Side-chain preferences of a nanobody against Immunity protein 22

The surface that this nanobody covers on bacterial Immunity protein 22 combines acidic helical segments, a loop presenting a proline and a phenylalanine, strands bearing tyrosines, and a tryptophan near the C-terminus. All structures and outcomes described here are computed predictions, and none has been measured.

Target sequence: MASNKQCFLVNIWIGIADENFGNYIDQDRYGDECAFCQDIGQRYDVDTFSVYVAENLVDLDDLIVEIPFSESYEDVLIGKCNEIGLTKANAYISILNEKLEIADKTKDFSGLRFIGTFYYYLPDEWSKNGVI

Starting nanobody sequence: QVQLQESGGGLVQAGGSLRLSCAASERSSNINAMGWYRQAPGKEREFVATIPKNGAKLYADSVKGRFTISRDNAKNTVYLQMNSLKPEDTAVYYCAALIRYGGVKNDYWGQGTQVTVSS

A model of the two together, with the target as the first chain:
Amino acid sequence: MASNKQCFLVNIWIGIADENFGNYIDQDRYGDECAFCQDIGQRYDVDTFSVYVAENLVDLDDLIVEIPFSESYEDVLIGKCNEIGLTKANAYISILNEKLEIADKTKDFSGLRFIGTFYYYLPDEWSKNGVI
Amino acid sequence: QVQLQESGGGLVQAGGSLRLSCAASERSSNINAMGWYRQAPGKEREFVATIPKNGAKLYADSVKGRFTISRDNAKNTVYLQMNSLKPEDTAVYYCAALIRYGGVKNDYWGQGTQVTVSS
């Protein structure tokens, strides 16, 4: 098919990490008892998991540009954050390529809020701009 | 103009290993993602692996568990460790980098390095 642009999923949490956040996400230490893993209904793949915690609050735009492949979805993500009144944060979690069955998407994730699931792309221009 | 310098290709027997390197002339903080694509004769270029900012790693299903991508930001270099190589891995491997300047993204490509896996 000539239009085989692959799109993929990314799940995103953003907020102000509380003091228990490190333990909350620690799958290595807690295994199946990892609280984050229980809240998302599964263990996460360390290869597709990304997390960042800044010492201080930062502008939302400065945080979002650091999320994997954010160029694909940053405008939509910023819009959703604004809709829910999220204007300051220091942390994100992202999980690539998973269709998660989150029982309660509105709960507190150790200071973070689940923003949603977005699409990202591997850039078509990588193959189109290749030298051959 | 950003330059990507590839190395590490060659001839190897099936089951063997190779490590590809790609050094970029651009600072790592400006590089949104680096990765590897490959093209076998008569086939379209296909994704192999990519490493965006902040630690995530993506692999094509055909190489997951055998290939490992990593990034050394101090050297502005991405690596592809290829283990358990198969004849099907034979291709020209291209390094790519996605670089963002002031909201405008551009991708850059290396010249490619030949990997040949003999049975």

Numbering is sequential along each chain and follows no antibody scheme. In the starting design, the binder's CDR2 loop lies against target Asp47, Glu66, Pro68 and Phe69, while CDR3 reaches target Glu71 and Glu74. Binder Ala33, Tyr37, Ala96, Leu98, Asp107 and Trp109 gather around target Trp126. Each trial modifies the best design so far and is compared with it. Mutated residues always belong to the binder, and the partners they touch to the target.

(1) Ala56, which rests on target Pro68, is changed to Phe, and Leu58, which rests on Phe69, to His. The pair is predicted to impair binding severely, and the starting design is kept. No reliable complex emerges, so the new contacts are unknown. A bulky ring at 56 or a more polar one at 58 may fit poorly against this nonpolar loop.

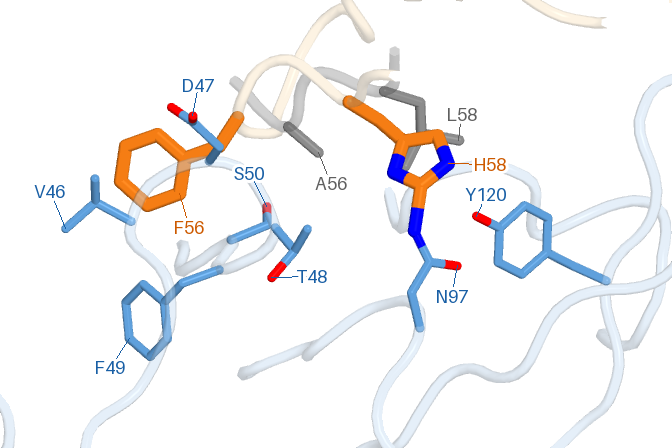
Leu58 to His and Ala56 to Phe near target Asp47, Phe49 and Tyr120, with old side chains in gray, new ones in orange and target residues in blue. In every panel, a dashed line is a polar contact in that particular model; a bond that most other predictions lack is treated as absent in the text.

(2) Leu58 to Ile and Asp107 to Asn alter residues that touch target Phe69 and Trp126, respectively. Affinity is expected to be reduced, and neither mutation is retained. The binder cannot be placed with confidence, leaving open whether the altered branching or the lost charge matters more.

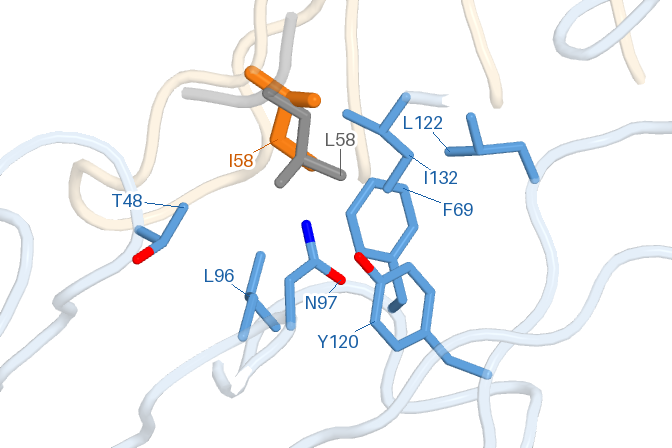
Leu58 to Ile, with target Phe69, Leu96 and Tyr120.

(3) This trial changes Gly55 to Leu, Lys105 to Gly and Asp107 to Ile. Gly55 has no stable partner, whereas Lys105 lies against target Glu71 and Asp107 against Trp126. The combination is predicted to impair binding and is set aside. There is no dependable structure to explain the loss.

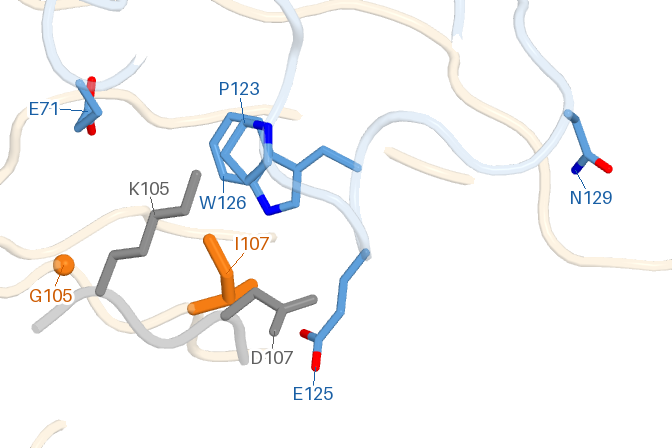
Asp107 to Ile and Lys105 to Gly, with target Glu71, Glu125 and Trp126.

(4) Pro52 is changed to Ser and Asn54 to His. The proline touches target Pro68 and Phe69, while the asparagine hydrogen-bonds to Glu66, Tyr92 and, through its own backbone, Ser50. The mutations are expected to enhance affinity greatly, and this variant becomes the best design so far. Ser52 keeps the Pro68 contact, and His54 nestles against target Tyr52, Glu66 and Tyr92 while hydrogen-bonding to Glu66. Binder Lys57 also settles against Asp47, and binder Lys105 gains a salt bridge to Glu71. Histidine plausibly suits a site that is both aromatic and acidic, although its contribution cannot be separated from the serine's.

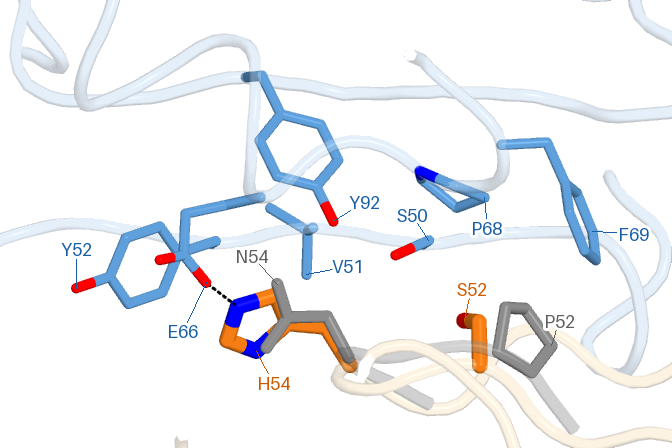
Asn54 to His and Pro52 to Ser, with target Tyr52, Glu66, Pro68 and Tyr92.

(5) His54, seated among target Tyr52, Glu66 and Tyr92, is changed to Ala, and Lys105, salt-bridged to Glu71, to Asn. A large reduction in affinity is expected, so both are discarded. Ala54 touches only Pro68, Asn105 meets Glu71 without the charge pair, and binder Ala96 loses Trp126. Removal of the histidine's packing and hydrogen bond is a likely cause.

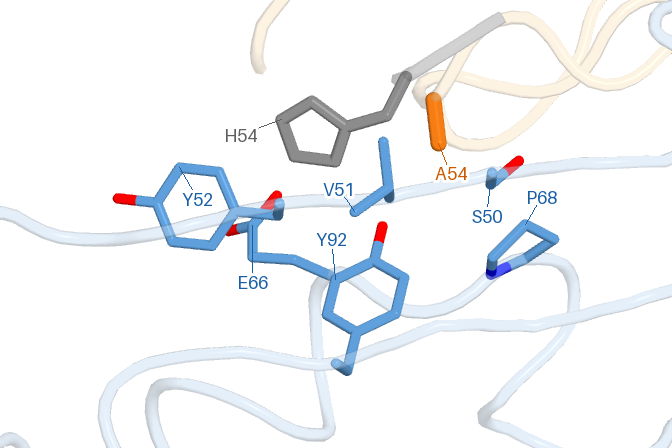
His54 to Ala, with target Tyr52, Glu66, Pro68 and Tyr92.

(6) Ser52 to Gly and Lys105 to Arg act on the contact with target Pro68 and the salt bridge with Glu71. They are predicted to impair binding strongly and are not adopted. Gly52 has no lasting contact, and Arg105 touches Glu71 without forming a salt bridge. Glycine may both give up useful packing and loosen CDR2.

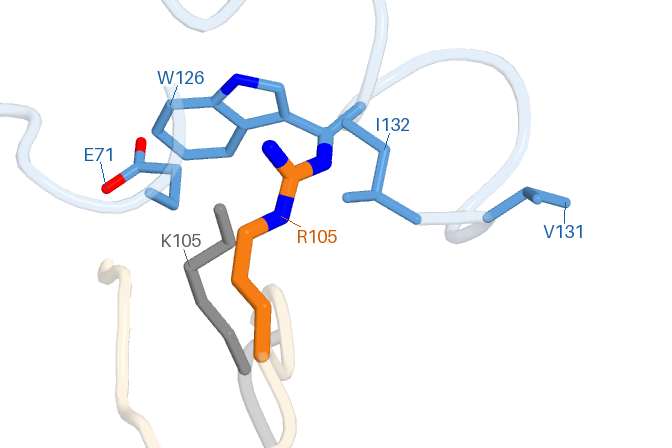
Lys105 to Arg, with target Glu71 and Trp126.

(7) His54, at target Tyr52, Glu66 and Tyr92, is changed back to Asn, and Leu58, which now touches Phe69, Leu96 and Ile132, to Ile. The pair is expected to reduce affinity, leaving the trial 4 design in place. Asn54 hydrogen-bonds to Tyr92 and the Glu66 backbone, and Ile58 exchanges Ile132 for Tyr120. The binder shifts, gaining some contacts but losing others, including its Lys105 salt bridge. Hydrogen bonds at 54 may be an incomplete substitute for ring packing.

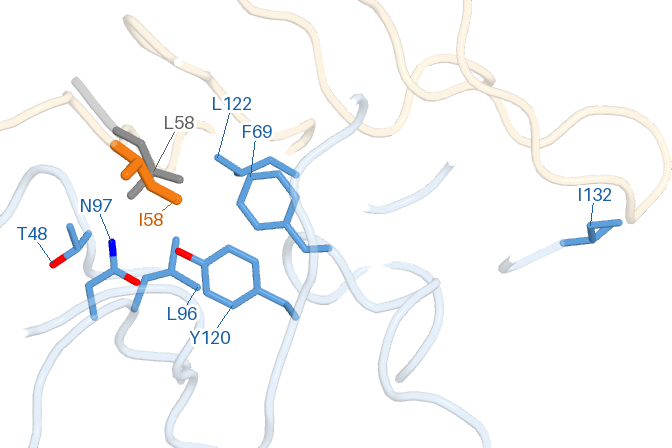
Leu58 to Ile, with target Phe69, Leu96, Tyr120 and Ile132.

(8) Tyr101, which has no consistent partner, is changed to Arg, and Lys105, paired with target Glu71, to Val. Binding is predicted to improve, and both mutations are carried forward. Arg101 likewise finds no partner, Val105 still lies against Glu71, and binder Leu98 gains contact with Phe69. The salt bridge at 105 thus appears dispensable. Valine may steady the loop through its β-branching, or arginine may complement the acidic surface from a distance.

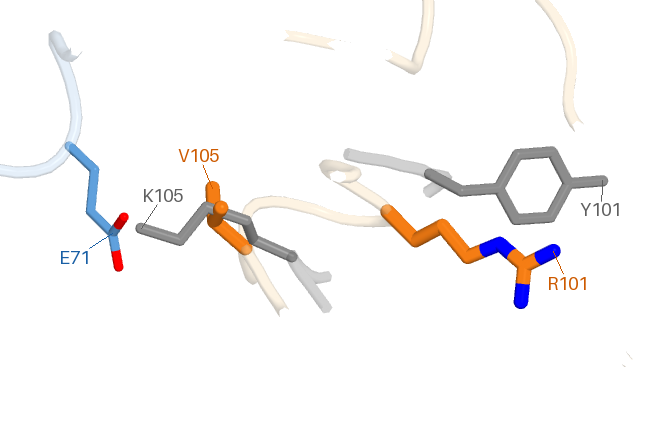
Lys105 to Val and Tyr101 to Arg, with target Glu71.

(9) His54 to Asn is combined with Leu98 to Gly and Asp107 to Tyr. The histidine occupies its site beside target Glu66, Leu98 touches Phe69, Pro123 and Trp126, and Asp107 only grazes Glu125 and Trp126. The set is predicted to impair binding and is dropped. Asn54 bonds as in trial 7, Gly98 has no stable contact, and Tyr107 hydrogen-bonds to Glu71 and touches Pro123. The binder moves, and its Ala33 and Tyr37 lose interactions with Trp126, suggesting that a looser hold on the tryptophan adds to the loss of the histidine.

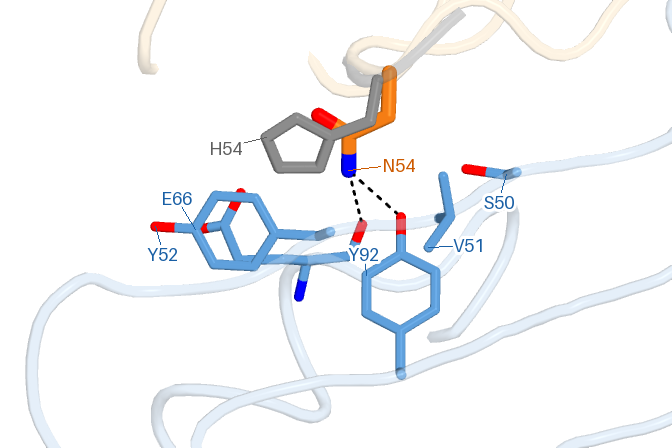
His54 to Asn, with target Tyr52, Glu66 and Tyr92.

(10) His54 to Tyr and Ala56 to Ser change the residues at the target's Glu66 site and on Pro68. Affinity is expected to fall sharply, and the trial 8 design stands. No trustworthy arrangement of the complex is found. Tyrosine may be too long for the histidine's site, or serine too polar for the proline.

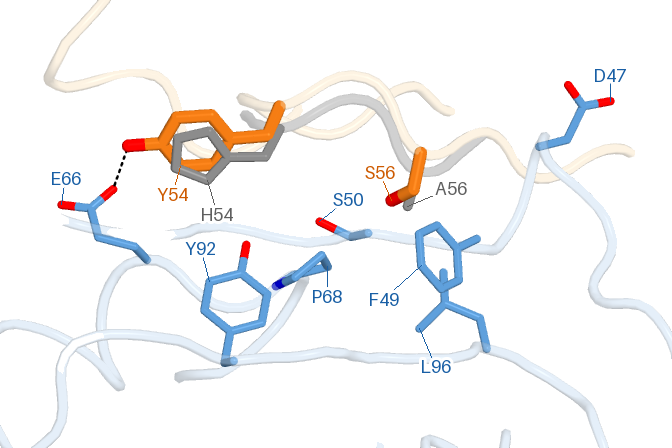
His54 to Tyr and Ala56 to Ser, with target Glu66, Pro68 and Tyr92.

(11) Ser52, on target Pro68, is changed to Asn, and Gly55, which brushes Asp47, to Ala. These mutations are predicted to impair binding severely and are not kept. The binder's position becomes uncertain. Space at 52 may be limited, or the turn may need a backbone conformation that favors glycine at 55.

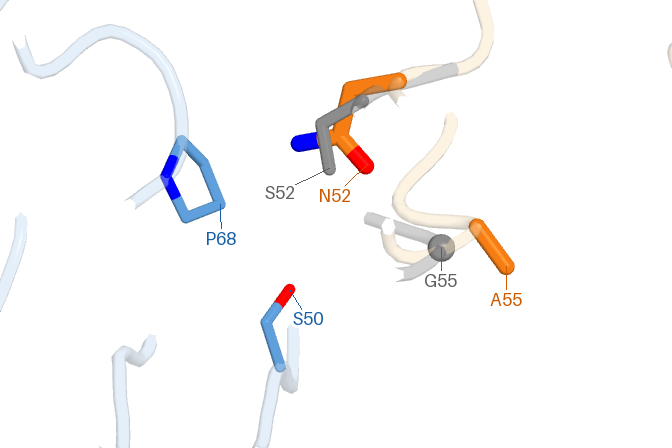
Ser52 to Asn and Gly55 to Ala, with target Ser50 and Pro68.

(12) Lys53, salt-bridged to target Glu66, is changed to Arg, and Val105, against Glu71, to Thr. Predicted binding is essentially unchanged, so Lys53 and Val105 remain. Arg53 preserves the salt bridge and also leans on Glu66, Thr105 still touches Glu71, and contacts elsewhere are both gained and lost. Conserving charge at 53 and shape at 105 probably accounts for the tolerance.

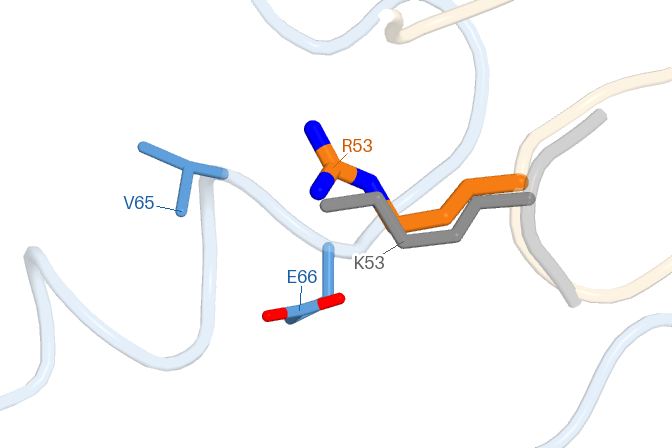
Lys53 to Arg, with target Val65 and Glu66.

(13) Ala97 to Gly accompanies Arg100 to Lys. The alanine scarcely reaches target Trp126, while the arginine lies on Val65 and forms a salt bridge with Glu74. The pair is expected to reduce affinity greatly and is rejected. New contacts cannot be assigned reliably. Lysine keeps the charge but may lack the reach and hydrogen-bonding capacity of arginine, and glycine may make CDR3 too flexible.

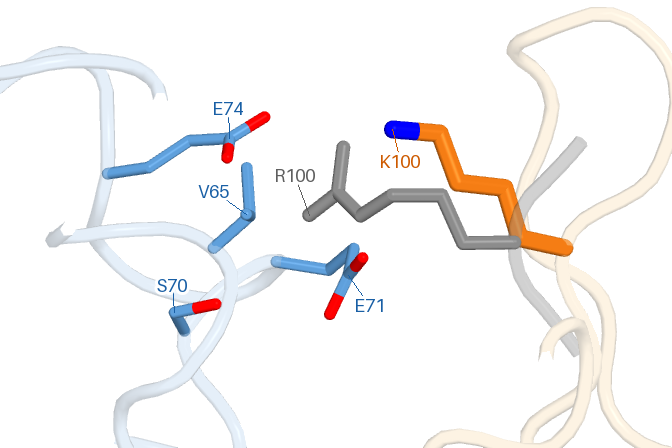
Arg100 to Lys, with target Val65, Glu71 and Glu74.

(14) Ser52 to Ile and Ala56 to Ser alter residues on target Pro68, and Asp107 to Met alters one lightly touching Glu125 and Trp126. A severe impairment of binding is predicted, and none is retained. Ile52 reaches both Pro68 and Phe69, and Met107 meets Pro123, but Ser56 makes only glancing contacts. Despite gains at target Tyr120 and Leu122, binder Ala33 and Tyr37 again lose interactions with Trp126, which may outweigh the added nonpolar packing.

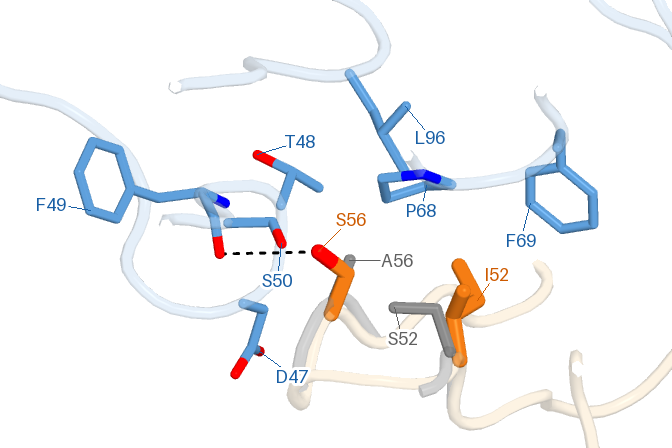
Ala56 to Ser and Ser52 to Ile, with target Asp47, Pro68 and Phe69.

(15) The mutations are His54 to Gly, Lys57 to Met and Arg100 to Ser. His54 engages target Tyr52, Glu66 and Tyr92, Lys57 touches Asp47 and shares a backbone hydrogen bond with it, and Arg100 contacts Val65 and Glu74. Together the changes are expected to reduce affinity steeply, and the best design so far is unaltered. No credible complex results, perhaps because several separate anchors are disturbed at once.

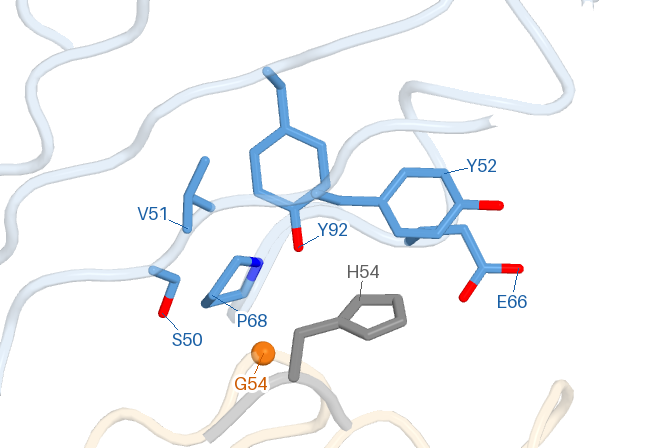
His54 to Gly, with target Tyr52, Glu66 and Tyr92.

(16) Tyr59, which skims target Asp47 and Ile132, is changed to Phe, along with Arg101 to Tyr and Gly103 to Arg at positions lacking stable partners. The combination is predicted to improve binding and becomes the best design so far. Arg103 forms a salt bridge with Asp75, whereas Phe59 remains marginal and Tyr101 unengaged. Among other rearrangements, binder Arg100 gains a hydrogen bond to Ser70, and target Phe69 gains binder Ala33 while losing binder Leu98. The new charge pair is the most plausible contributor, although it is not tested alone.

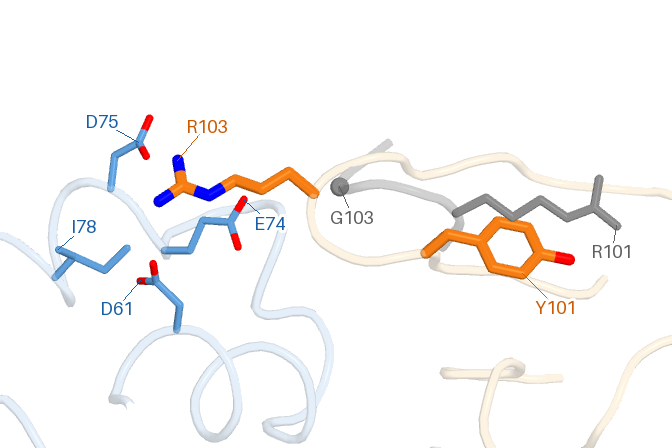
Gly103 to Arg and Arg101 to Tyr, with target Glu74, Asp75 and Ile78.

(17) Asn32 is changed to Val, Thr50 to Tyr and Gly102 to Leu. Asn32 hydrogen-bonds to the backbone of target Val65, Gly102 just reaches the same residue, and Thr50 grazes Phe69 and Trp126. Affinity is expected to be much reduced, and the mutations are discarded. Tyr50 presses against Phe69 and Trp126, but Val32 and Leu102 have no lasting contacts, and binder Arg100 loses its packing and salt bridge with Glu71. The aromatic contact apparently fails to repay the lost polar interactions.

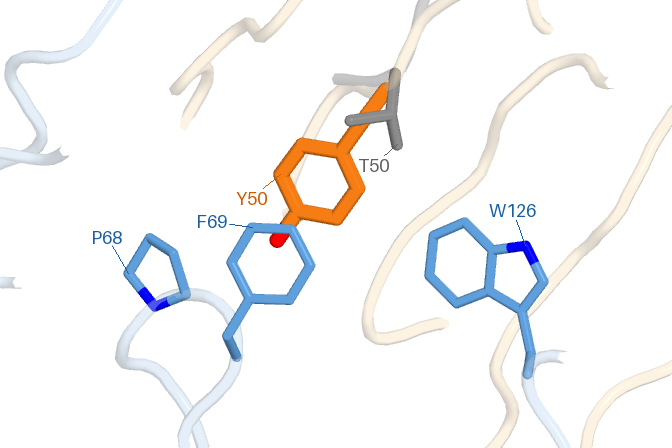
Thr50 to Tyr, with target Pro68, Phe69 and Trp126.

The best design overall comes from trial 16. It differs from the start by Pro52 to Ser, Asn54 to His, Tyr59 to Phe, Gly103 to Arg and Lys105 to Val. Its interface is modelled with confidence, and its predicted binding is greatly improved over the start.

Final nanobody sequence: QVQLQESGGGLVQAGGSLRLSCAASERSSNINAMGWYRQAPGKEREFVATISKHGAKLFADSVKGRFTISRDNAKNTVYLQMNSLKPEDTAVYYCAALIRYGRVVNDYWGQGTQVTVSS

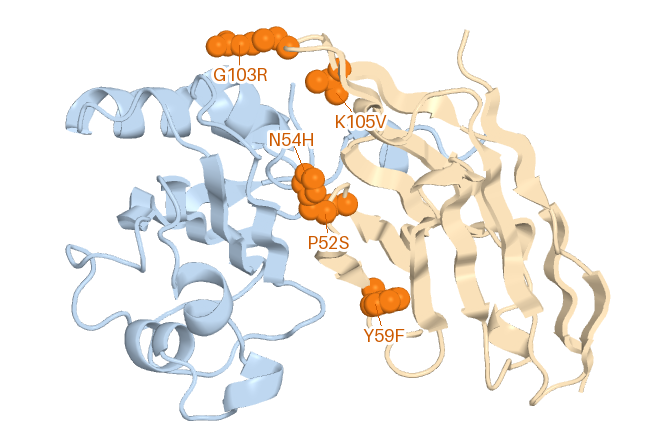
The final complex, with the target in pale blue, the binder in pale orange and side chains that differ from the start as orange spheres.

Because every trial combines mutations, preferences at single positions remain inferences. In CDR2, the predictions favor histidine at binder position 54, against target Tyr52, Glu66 and Tyr92, and lysine or arginine at 53 to pair with Glu66. Small binder residues, Ser52 and Ala56, suit target Pro68, while binder Lys57 holds Asp47 and binder Leu58 covers Phe69 and Leu96. In CDR3, arginines at 100 and 103 complement target Glu71, Glu74 and Asp75, position 105 accepts valine or threonine, and 101 accepts tyrosine or arginine. Target Trp126 is best kept enclosed by binder Ala33, Tyr37, Ala96, Leu98, Asp107 and Trp109.

The predictions disfavor combinations that replace binder His54, Gly55, Leu58, Arg100 or Asp107, add bulk at 52 or 56, or introduce glycine at 52, 97 or 98. They also argue against adding nonpolar contact at the expense of the packing around target Trp126 or the polar contacts of binder Asn32 and Arg100.